User: How does a small helical binder grip a surface where proline, alanine and other nonpolar groups lie among amides and charged side chains? My target is a transglycosylase SLT domain-containing protein from Thermaceae, and the binder has 88 residues.

Target sequence: MSEVNPALARQSCGDCGGRNLAQIVAGALAQAEGMGVPPDLVVALARRESSFNPHVDRVAYALQISSNGATCASGSEIGPLQVKPCAFRQVGMDPTLLLNMPIPARVQYATAAGIRYLAWLRGQFHTWCDVLHAYNRGPTAYRRGERNDAYVGQILAWASEYSELRV

Starting binder: LYDELRAFADDPGDTSPFIQRVKRIIKRILDMIDHLGALIRKLISLIRAGDPENALEIRQYRDAIAITYGTIIFYLNELIQAFRDHAQ

A model of the two together, with the target as the first chain:
């Protein structure tokens, strides 16, 4: 297993629950490289989506409003990568399993779902820039021309910064 | 061994930052081991039922088992790192 970059663990965020950063980085390293997803991109996405907060304490509500992932309900996002239960279903994962997981497992399972969803999008779009637009807007909306340049630009800038911090 | 580690992790008596860190990591590992056991029991139950319509659910439990196993390995490495940090 690759070592966690200590500089990433020291990044300050007063509101972002830095105690879970090590889990997010470990999940990215364990899952992302095997799927062709850059681990530094996953860390940058977690920063942008959640400021590294775990967001796994309201799983029951997220499942309720999304009918256990049958719908892509706004406000049903779970985990550091803010993955909707419908995206869990899209990548062959069952979001209802989260209900019986202890917190560390919830964080890893939700992070794995987000990484698999990125890989699924990468199968549809040629560049990570396109993938990040589609992650934010949804792939259908992205194909229709919806963009979020600020979101994509920030994530790519942070991913580049984290790559330079690797030792 | 499990009962001994659980008693150590739950003991409130030592307040040193190092021992508290070790206790938190051990508690996380033991909680993950409990969860892994529950997942394995459910997977065995699904396999014994022999229903081909369970194939997706079986894959989903296999995935959850693999992720839970990886989380245990991560926290074992965190435990090793806690001892390394303390020795410095």
């Amino acid at each position: 297993m690759s070592e966690v970059n200590p500089a990433l663990a020291r990044q300050s965020c007063g509101d972002c629950g830095g105690r879970n950063l090590a889990q997010i980085v470990a999940g990215a390293l364990a899952q992302a490289e095997g799927m062709g997803v850059p681990p530094d991109l996953v860390v940058a996405l977690a920063r942008r989506e959640s400021s590294f907060n775990p967001h796994v304490d309201r799983v029951a509500y997220a499942l309720q409003i999304s009918s256990n992932g049958a719908t892509c309900a706004s406000g049903s996002e779970i985990g550091p990568l803010q993955v909707k239960p419908c995206a869990f279903r899209q990548v062959g994962m069952d979001p209802t399993l989260l209900l019986n997981m202890p917190i560390p497992a919830r964080v890893q399972y939700a992070t794995a779902a987000g990484i698999r969803y990125l890989a699924w999008l990468r199968g549809q779009f040629h560049t990570w820039c396109d993938v990040l637009h589609a992650y934010n807007r949804g792939p259908t909306a992205y194909r229709r021309g919806e963009r979020n340049d600020a979101y994509v630009g920030q994530i790519l800038a942070w991913a580049s910064e984290y790559s330079e911090l690797r030792v | 061994l499990y009962d001994e580690l659980r008693a150590f992790a739950d003991d409130p008596g030592d307040t040193s930052p190092f021992i508290q860190r070790v206790k938190r990591i051990i508690k996380r590992i033991l909680d993950m081991i409990d969860h892994l056991g529950a997942l394995i029991r459910k997977l065995i139950s699904l396999i014994r039922a022999g229903d081909p319509e369970n194939a997706l659910e079986i894959r989903q439990y296999r995935d959850a088992i693999a992720i839970t196993y990886g989380t245990i390995i991560f926290y074992l490495n965190e435990l090793i790192q806690a001892f390394r940090d303390h020795a410095q």

Model: It has to cover the nonpolar surface closely while leaving polar groups a partner or access to water. All structures and effects discussed here come from computation, with no experimental test behind them. Each round mutates the baseline, meaning the best binder so far.

User: Binder M32, on helix 2, rests against target P102, P104 and A105. What does M32L do?

Model: Predicted affinity increases greatly, and M32L enters the baseline. Leucine touches the same residues, so the contacts alone do not explain the gain. Its less flexible side chain may settle more readily on this nonpolar patch.

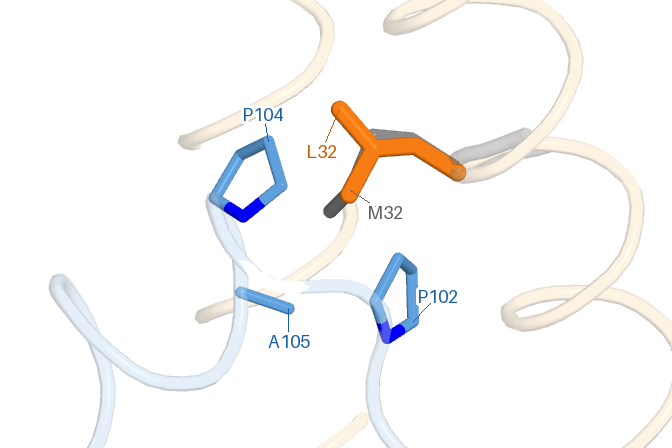
M32L beside target P102, P104 and A105, with the old side chain gray, the new one orange and target residues blue. These views use one predicted model apiece and draw its polar contacts as dashes; the discussion ignores those that don't recur across predictions.

User: On helix 3, binder T71 touches target P104 and Q108. What about T71L?

Model: This is expected to hurt badly, so threonine stays. Leucine meets target Q23, P104 and A105 but leaves Q108, while binder L32 loses target P104 and A105. The extra bulk probably disturbs the neighboring packing.

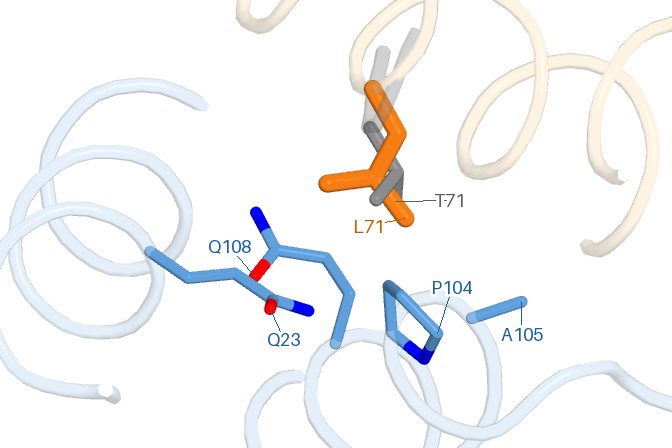
T71L with target Q23, P104, A105 and Q108.

User: Binder I67 lies against target Q108 and Y109. How does I67F fare?

Model: The modelled interface deteriorates sharply, and the baseline keeps isoleucine. The variant cannot be placed reliably, so its contacts are unknown. A rigid ring may simply be too large for the space.

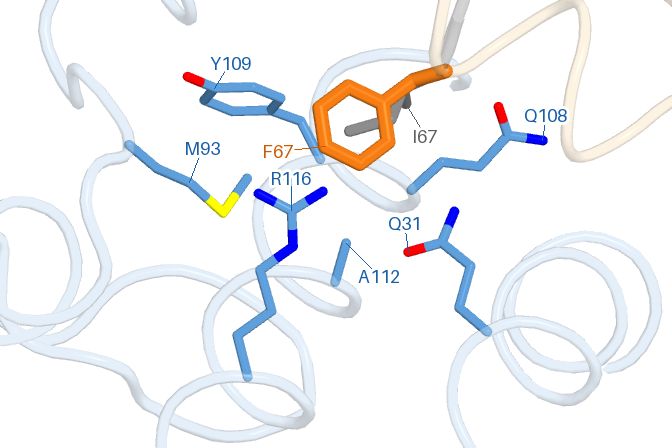
I67F with target Q31, M93, Q108, Y109, A112 and R116.

User: Binder R28 hydrogen-bonds to the backbone of target G18 and touches P104. What follows from R28N?

Model: It is predicted to strengthen binding and is carried forward. Asparagine keeps target P104 without the hydrogen bond, and binder Q60 loses a contact with target M93. Removing a long, positive side chain near target R19 plausibly outweighs those losses.

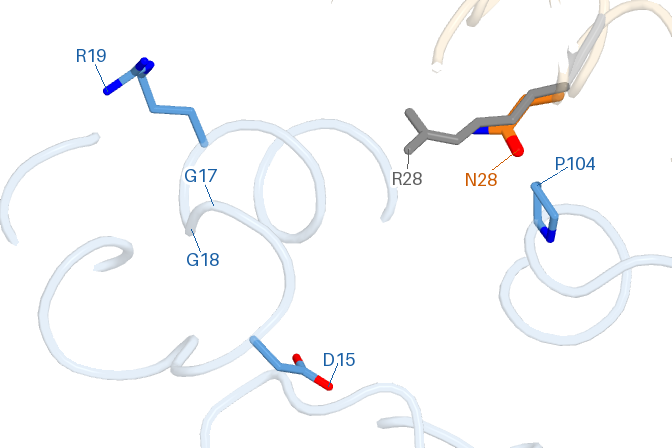
R28N with target D15, G17, G18, R19 and P104.

User: Binder N28 now touches just target P104. And N28E?

Model: Predicted affinity is about the same, so asparagine remains. Glutamate also touches target P104, and binder Q60 regains target M93. This suggests that shedding arginine matters more than the choice between these two replacements.

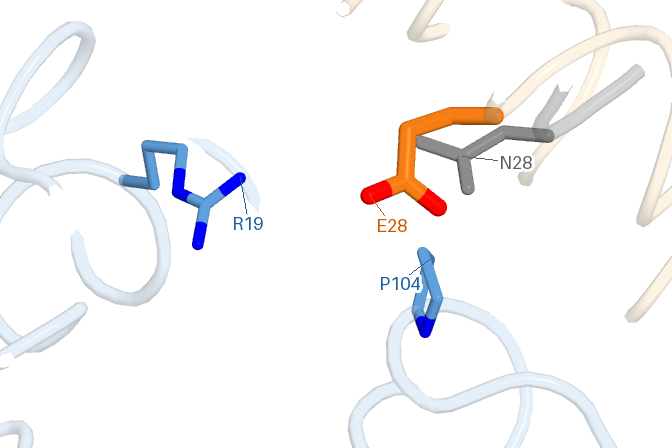
N28E with target R19 and P104.

User: Binder Q60 hydrogen-bonds to the backbone of target G92 and leans on D94. What happens with Q60H?

Model: The predicted effect is strongly negative, and glutamine stays. Histidine contacts target M93 and D94 without the hydrogen bond, and binder L32 loses target P102. That change on another helix hints that the ring shifts how the binder sits.

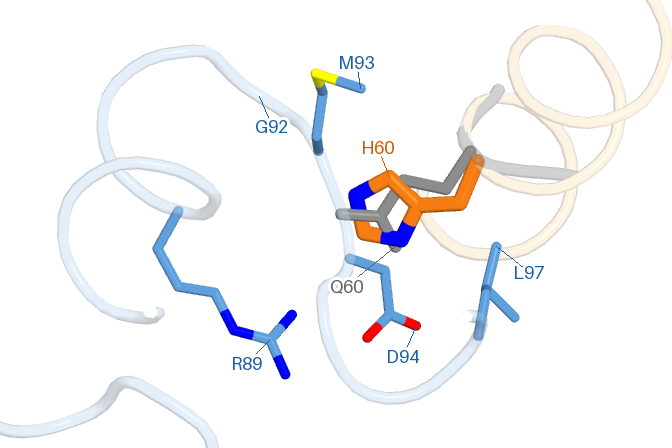
Q60H with target R89, G92, M93, D94 and L97.

User: Binder L32 covers target P102, P104 and A105. What does L32R do?

Model: It is predicted to weaken binding severely, so leucine is retained. No trustworthy bound arrangement emerges. A likely cause is the cost of pulling a charged group out of water onto side chains that cannot compensate for it.

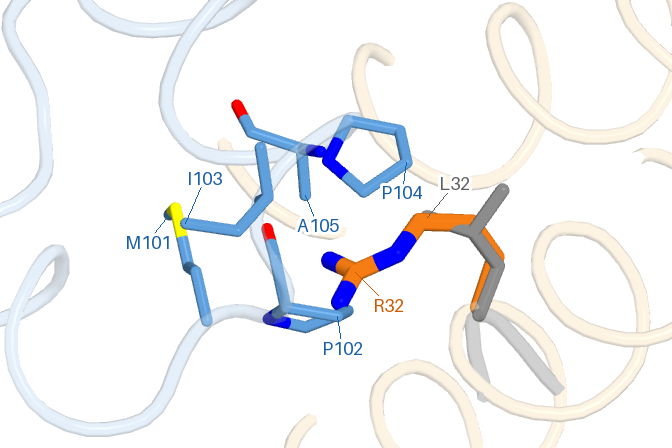
L32R laid onto the earlier design's pose, with target M101, P102, I103, P104 and A105.

User: Binder Y75 contacts target I24 and P104 in the baseline. How about Y75E?

Model: The modelled interface improves, and Y75E joins M32L and R28N. Glutamate keeps target P104, gives up I24 and forms a salt bridge with R19, while binder T71 gains target A105. Pairing opposite charges is probably worth more here than the ring's packing.

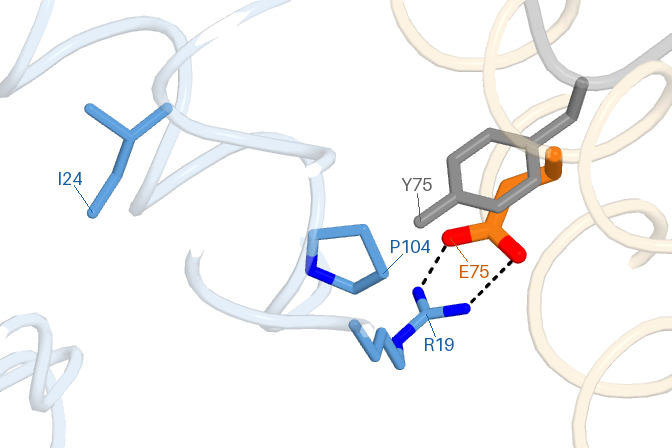
Y75E with target R19, I24 and P104.

User: Binder Q60 still bonds to target G92 and touches D94. What about Q60R?

Model: The predicted effect is neutral, leaving the baseline as it is. Arginine keeps the backbone hydrogen bond, loses target D94 and brings its charge close to target R89. Repulsion there may cancel anything the longer side chain offers.

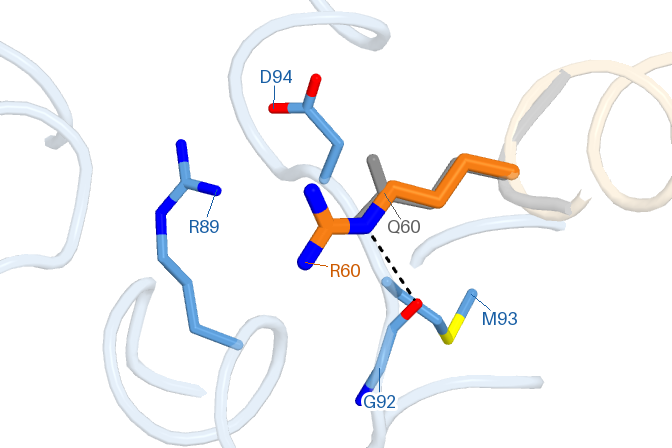
Q60R with target R89, G92, M93 and D94.

User: Binder E4, on helix 1, has no consistent contact with the target. What does E4R do?

Model: Predicted affinity holds steady, and the mutation is not kept. Arginine finds no lasting contact either, so the charge reversal is presumably too remote to matter.

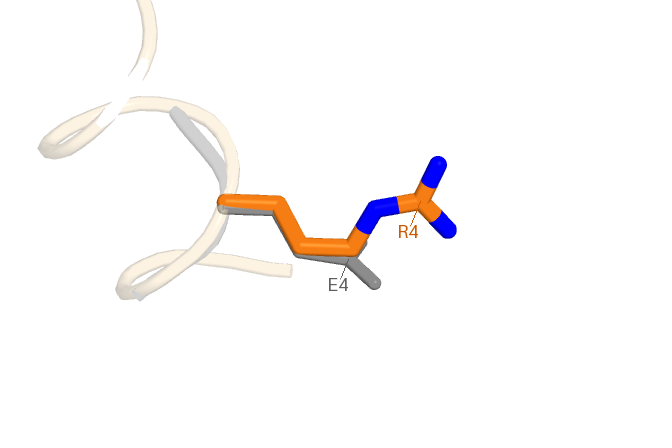
E4R, with no target residue near enough to draw.

User: In the present baseline, binder L32 touches target P102 and A105. What if L32M restores methionine?

Model: The modelled interface is about as good as before, and leucine stays. Methionine touches target P102 and P104. Leucine's large advantage in the first round therefore seems to depend on the surrounding sequence, which now includes R28N and Y75E.

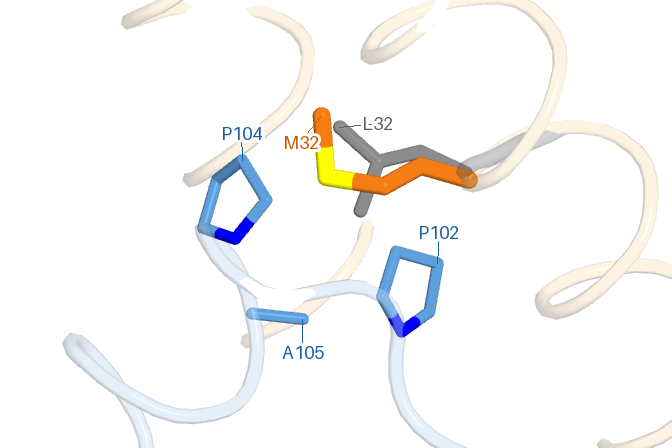
L32M with target P102, P104 and A105.

User: Binder H35 hydrogen-bonds to the backbone of target N100 and lies along N100, M101 and P102. What comes of H35I?

Model: Predicted affinity decreases, so histidine remains. Isoleucine touches target N100 and P102 but loses both the hydrogen bond and M101, although binder Q60 picks up target M93. A nonpolar side chain that branches close to the backbone may follow this stretch poorly.

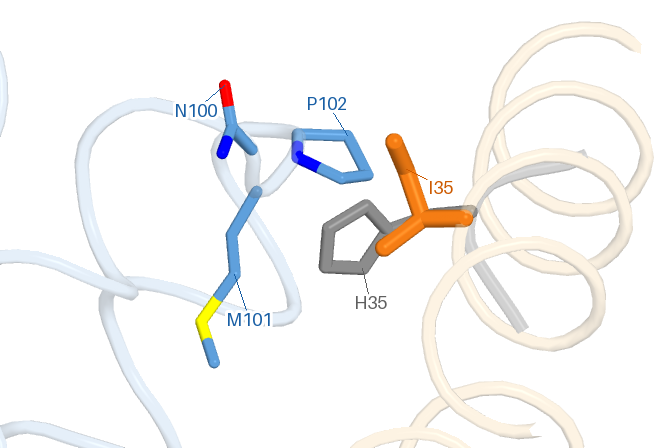
H35I with target N100, M101 and P102.

User: Binder T68 only grazes target A105. How does T68Y turn out?

Model: It is expected to hurt and is left behind. Tyrosine reaches target M101, P102 and A105, but binder T71 loses its contact with target A105. The ring may wedge into an already fitted region, adding contacts at its neighbor's expense.

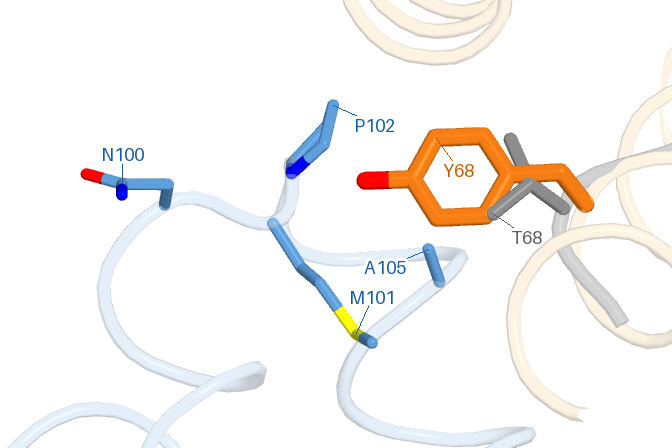
T68Y with target N100, M101, P102 and A105.

User: Back at binder Q60, with its bond to target G92 and contact with D94, what does Q60Y do?

Model: Little change in binding is predicted, so glutamine stays. Tyrosine spreads over target G92, M93 and D94 without the hydrogen bond, perhaps replacing it with packing. Losing that bond therefore cannot by itself explain the histidine result.

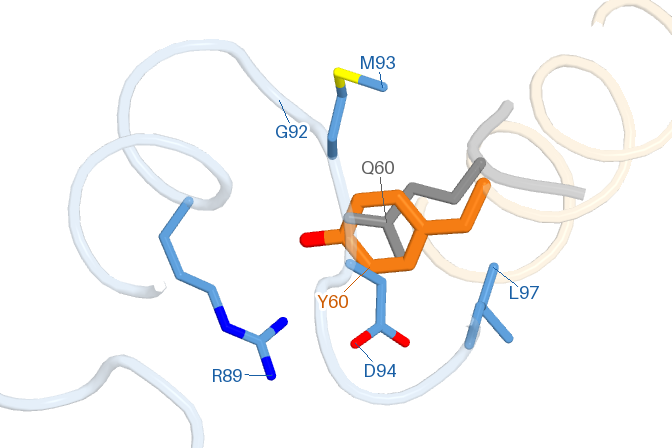
Q60Y with target R89, G92, M93, D94 and L97.

User: Binder H35 still bonds to target N100 and touches N100 through P102. And H35N?

Model: It is expected neither to help nor to hurt, and the baseline stands. Asparagine preserves the backbone hydrogen bond and the contacts with target M101 and P102. Its amide appears to substitute for histidine's polar ring.

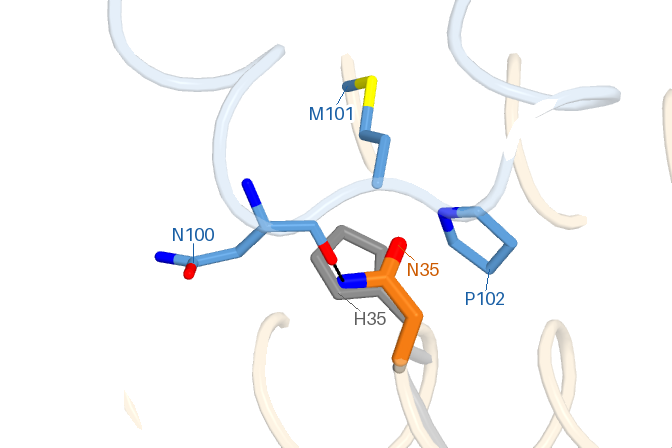
H35N with target N100, M101 and P102.

User: Binder L36, on helix 2, makes no persistent target contact. What about L36F?

Model: Predicted affinity hardly moves, and leucine is kept. Phenylalanine does not engage the target either, which probably explains why its added surface brings nothing.

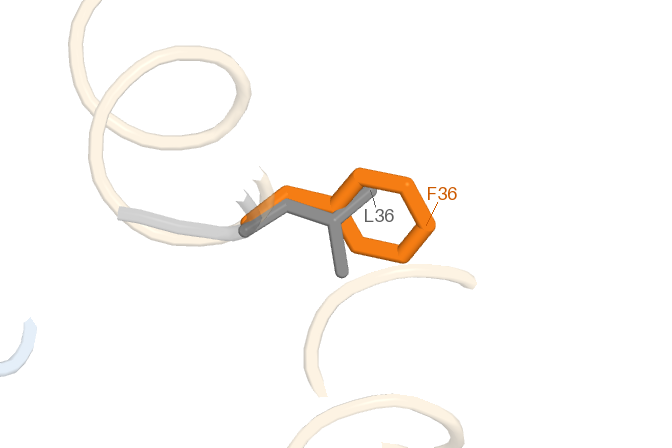
L36F, with no target residue close enough to show.

User: Given binder H35's bond to target N100 and its contacts from N100 to P102, what does H35F do?

Model: The modelled interface ranks much the same, so histidine stays. Phenylalanine covers target N100, M101 and P102 with no hydrogen bond, suggesting that a flat ring can do without it. Both tolerated replacements keep target M101, which isoleucine loses.

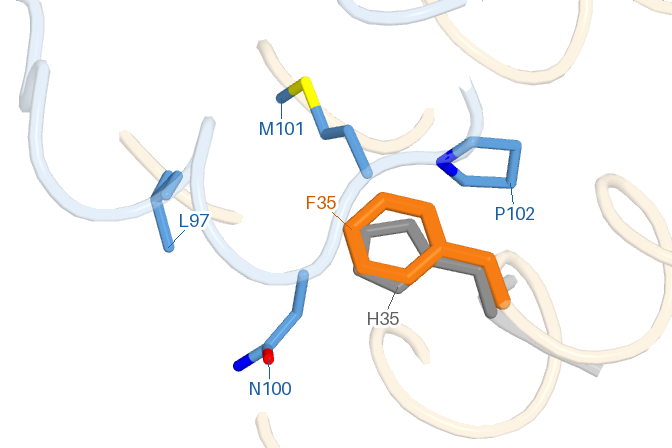
H35F with target L97, N100, M101 and P102.

User: Which design is best overall?

Model: The binder with M32L+R28N+Y75E. Its predicted binding is far better than the start's, and its interface is modelled with confidence.

Final binder: LYDELRAFADDPGDTSPFIQRVKRIIKNILDLIDHLGALIRKLISLIRAGDPENALEIRQYRDAIAITYGTIIFELNELIQAFRDHAQ

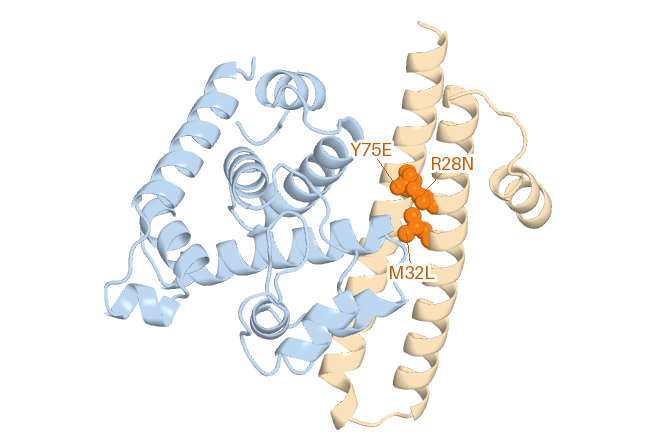
The whole final complex, with the target pale blue, the binder pale orange and the side chains of M32L+R28N+Y75E as orange spheres.

User: What does this target want from a binder?

Model: The predictions favor close packing by moderately sized side chains on helices 2 and 3. Binder position 32 suits leucine, or methionine in the later baseline, against the target patch of P102, P104 and A105. Binder I67 fits target Q108 and Y109, and threonine is favored over the larger residues tried at 68 and 71. Binder position 35 takes histidine, asparagine or phenylalanine, all of which reach target M101.

Around that center, the predictions favor glutamate at binder 75 to pair with target R19, asparagine or glutamate at binder 28, and glutamine, arginine or tyrosine at binder 60. Binder D63 also pairs with target R116, while binder D31, Y61 and F74 rest on target P102, L97 and the helix around Q23, respectively, though no round tests them.

The changes to avoid are arginine at binder 28 or 32, isoleucine at 35, histidine at 60 and added bulk at 67, 68 or 71. The mutations tried outside the contact surface bring no predicted gain.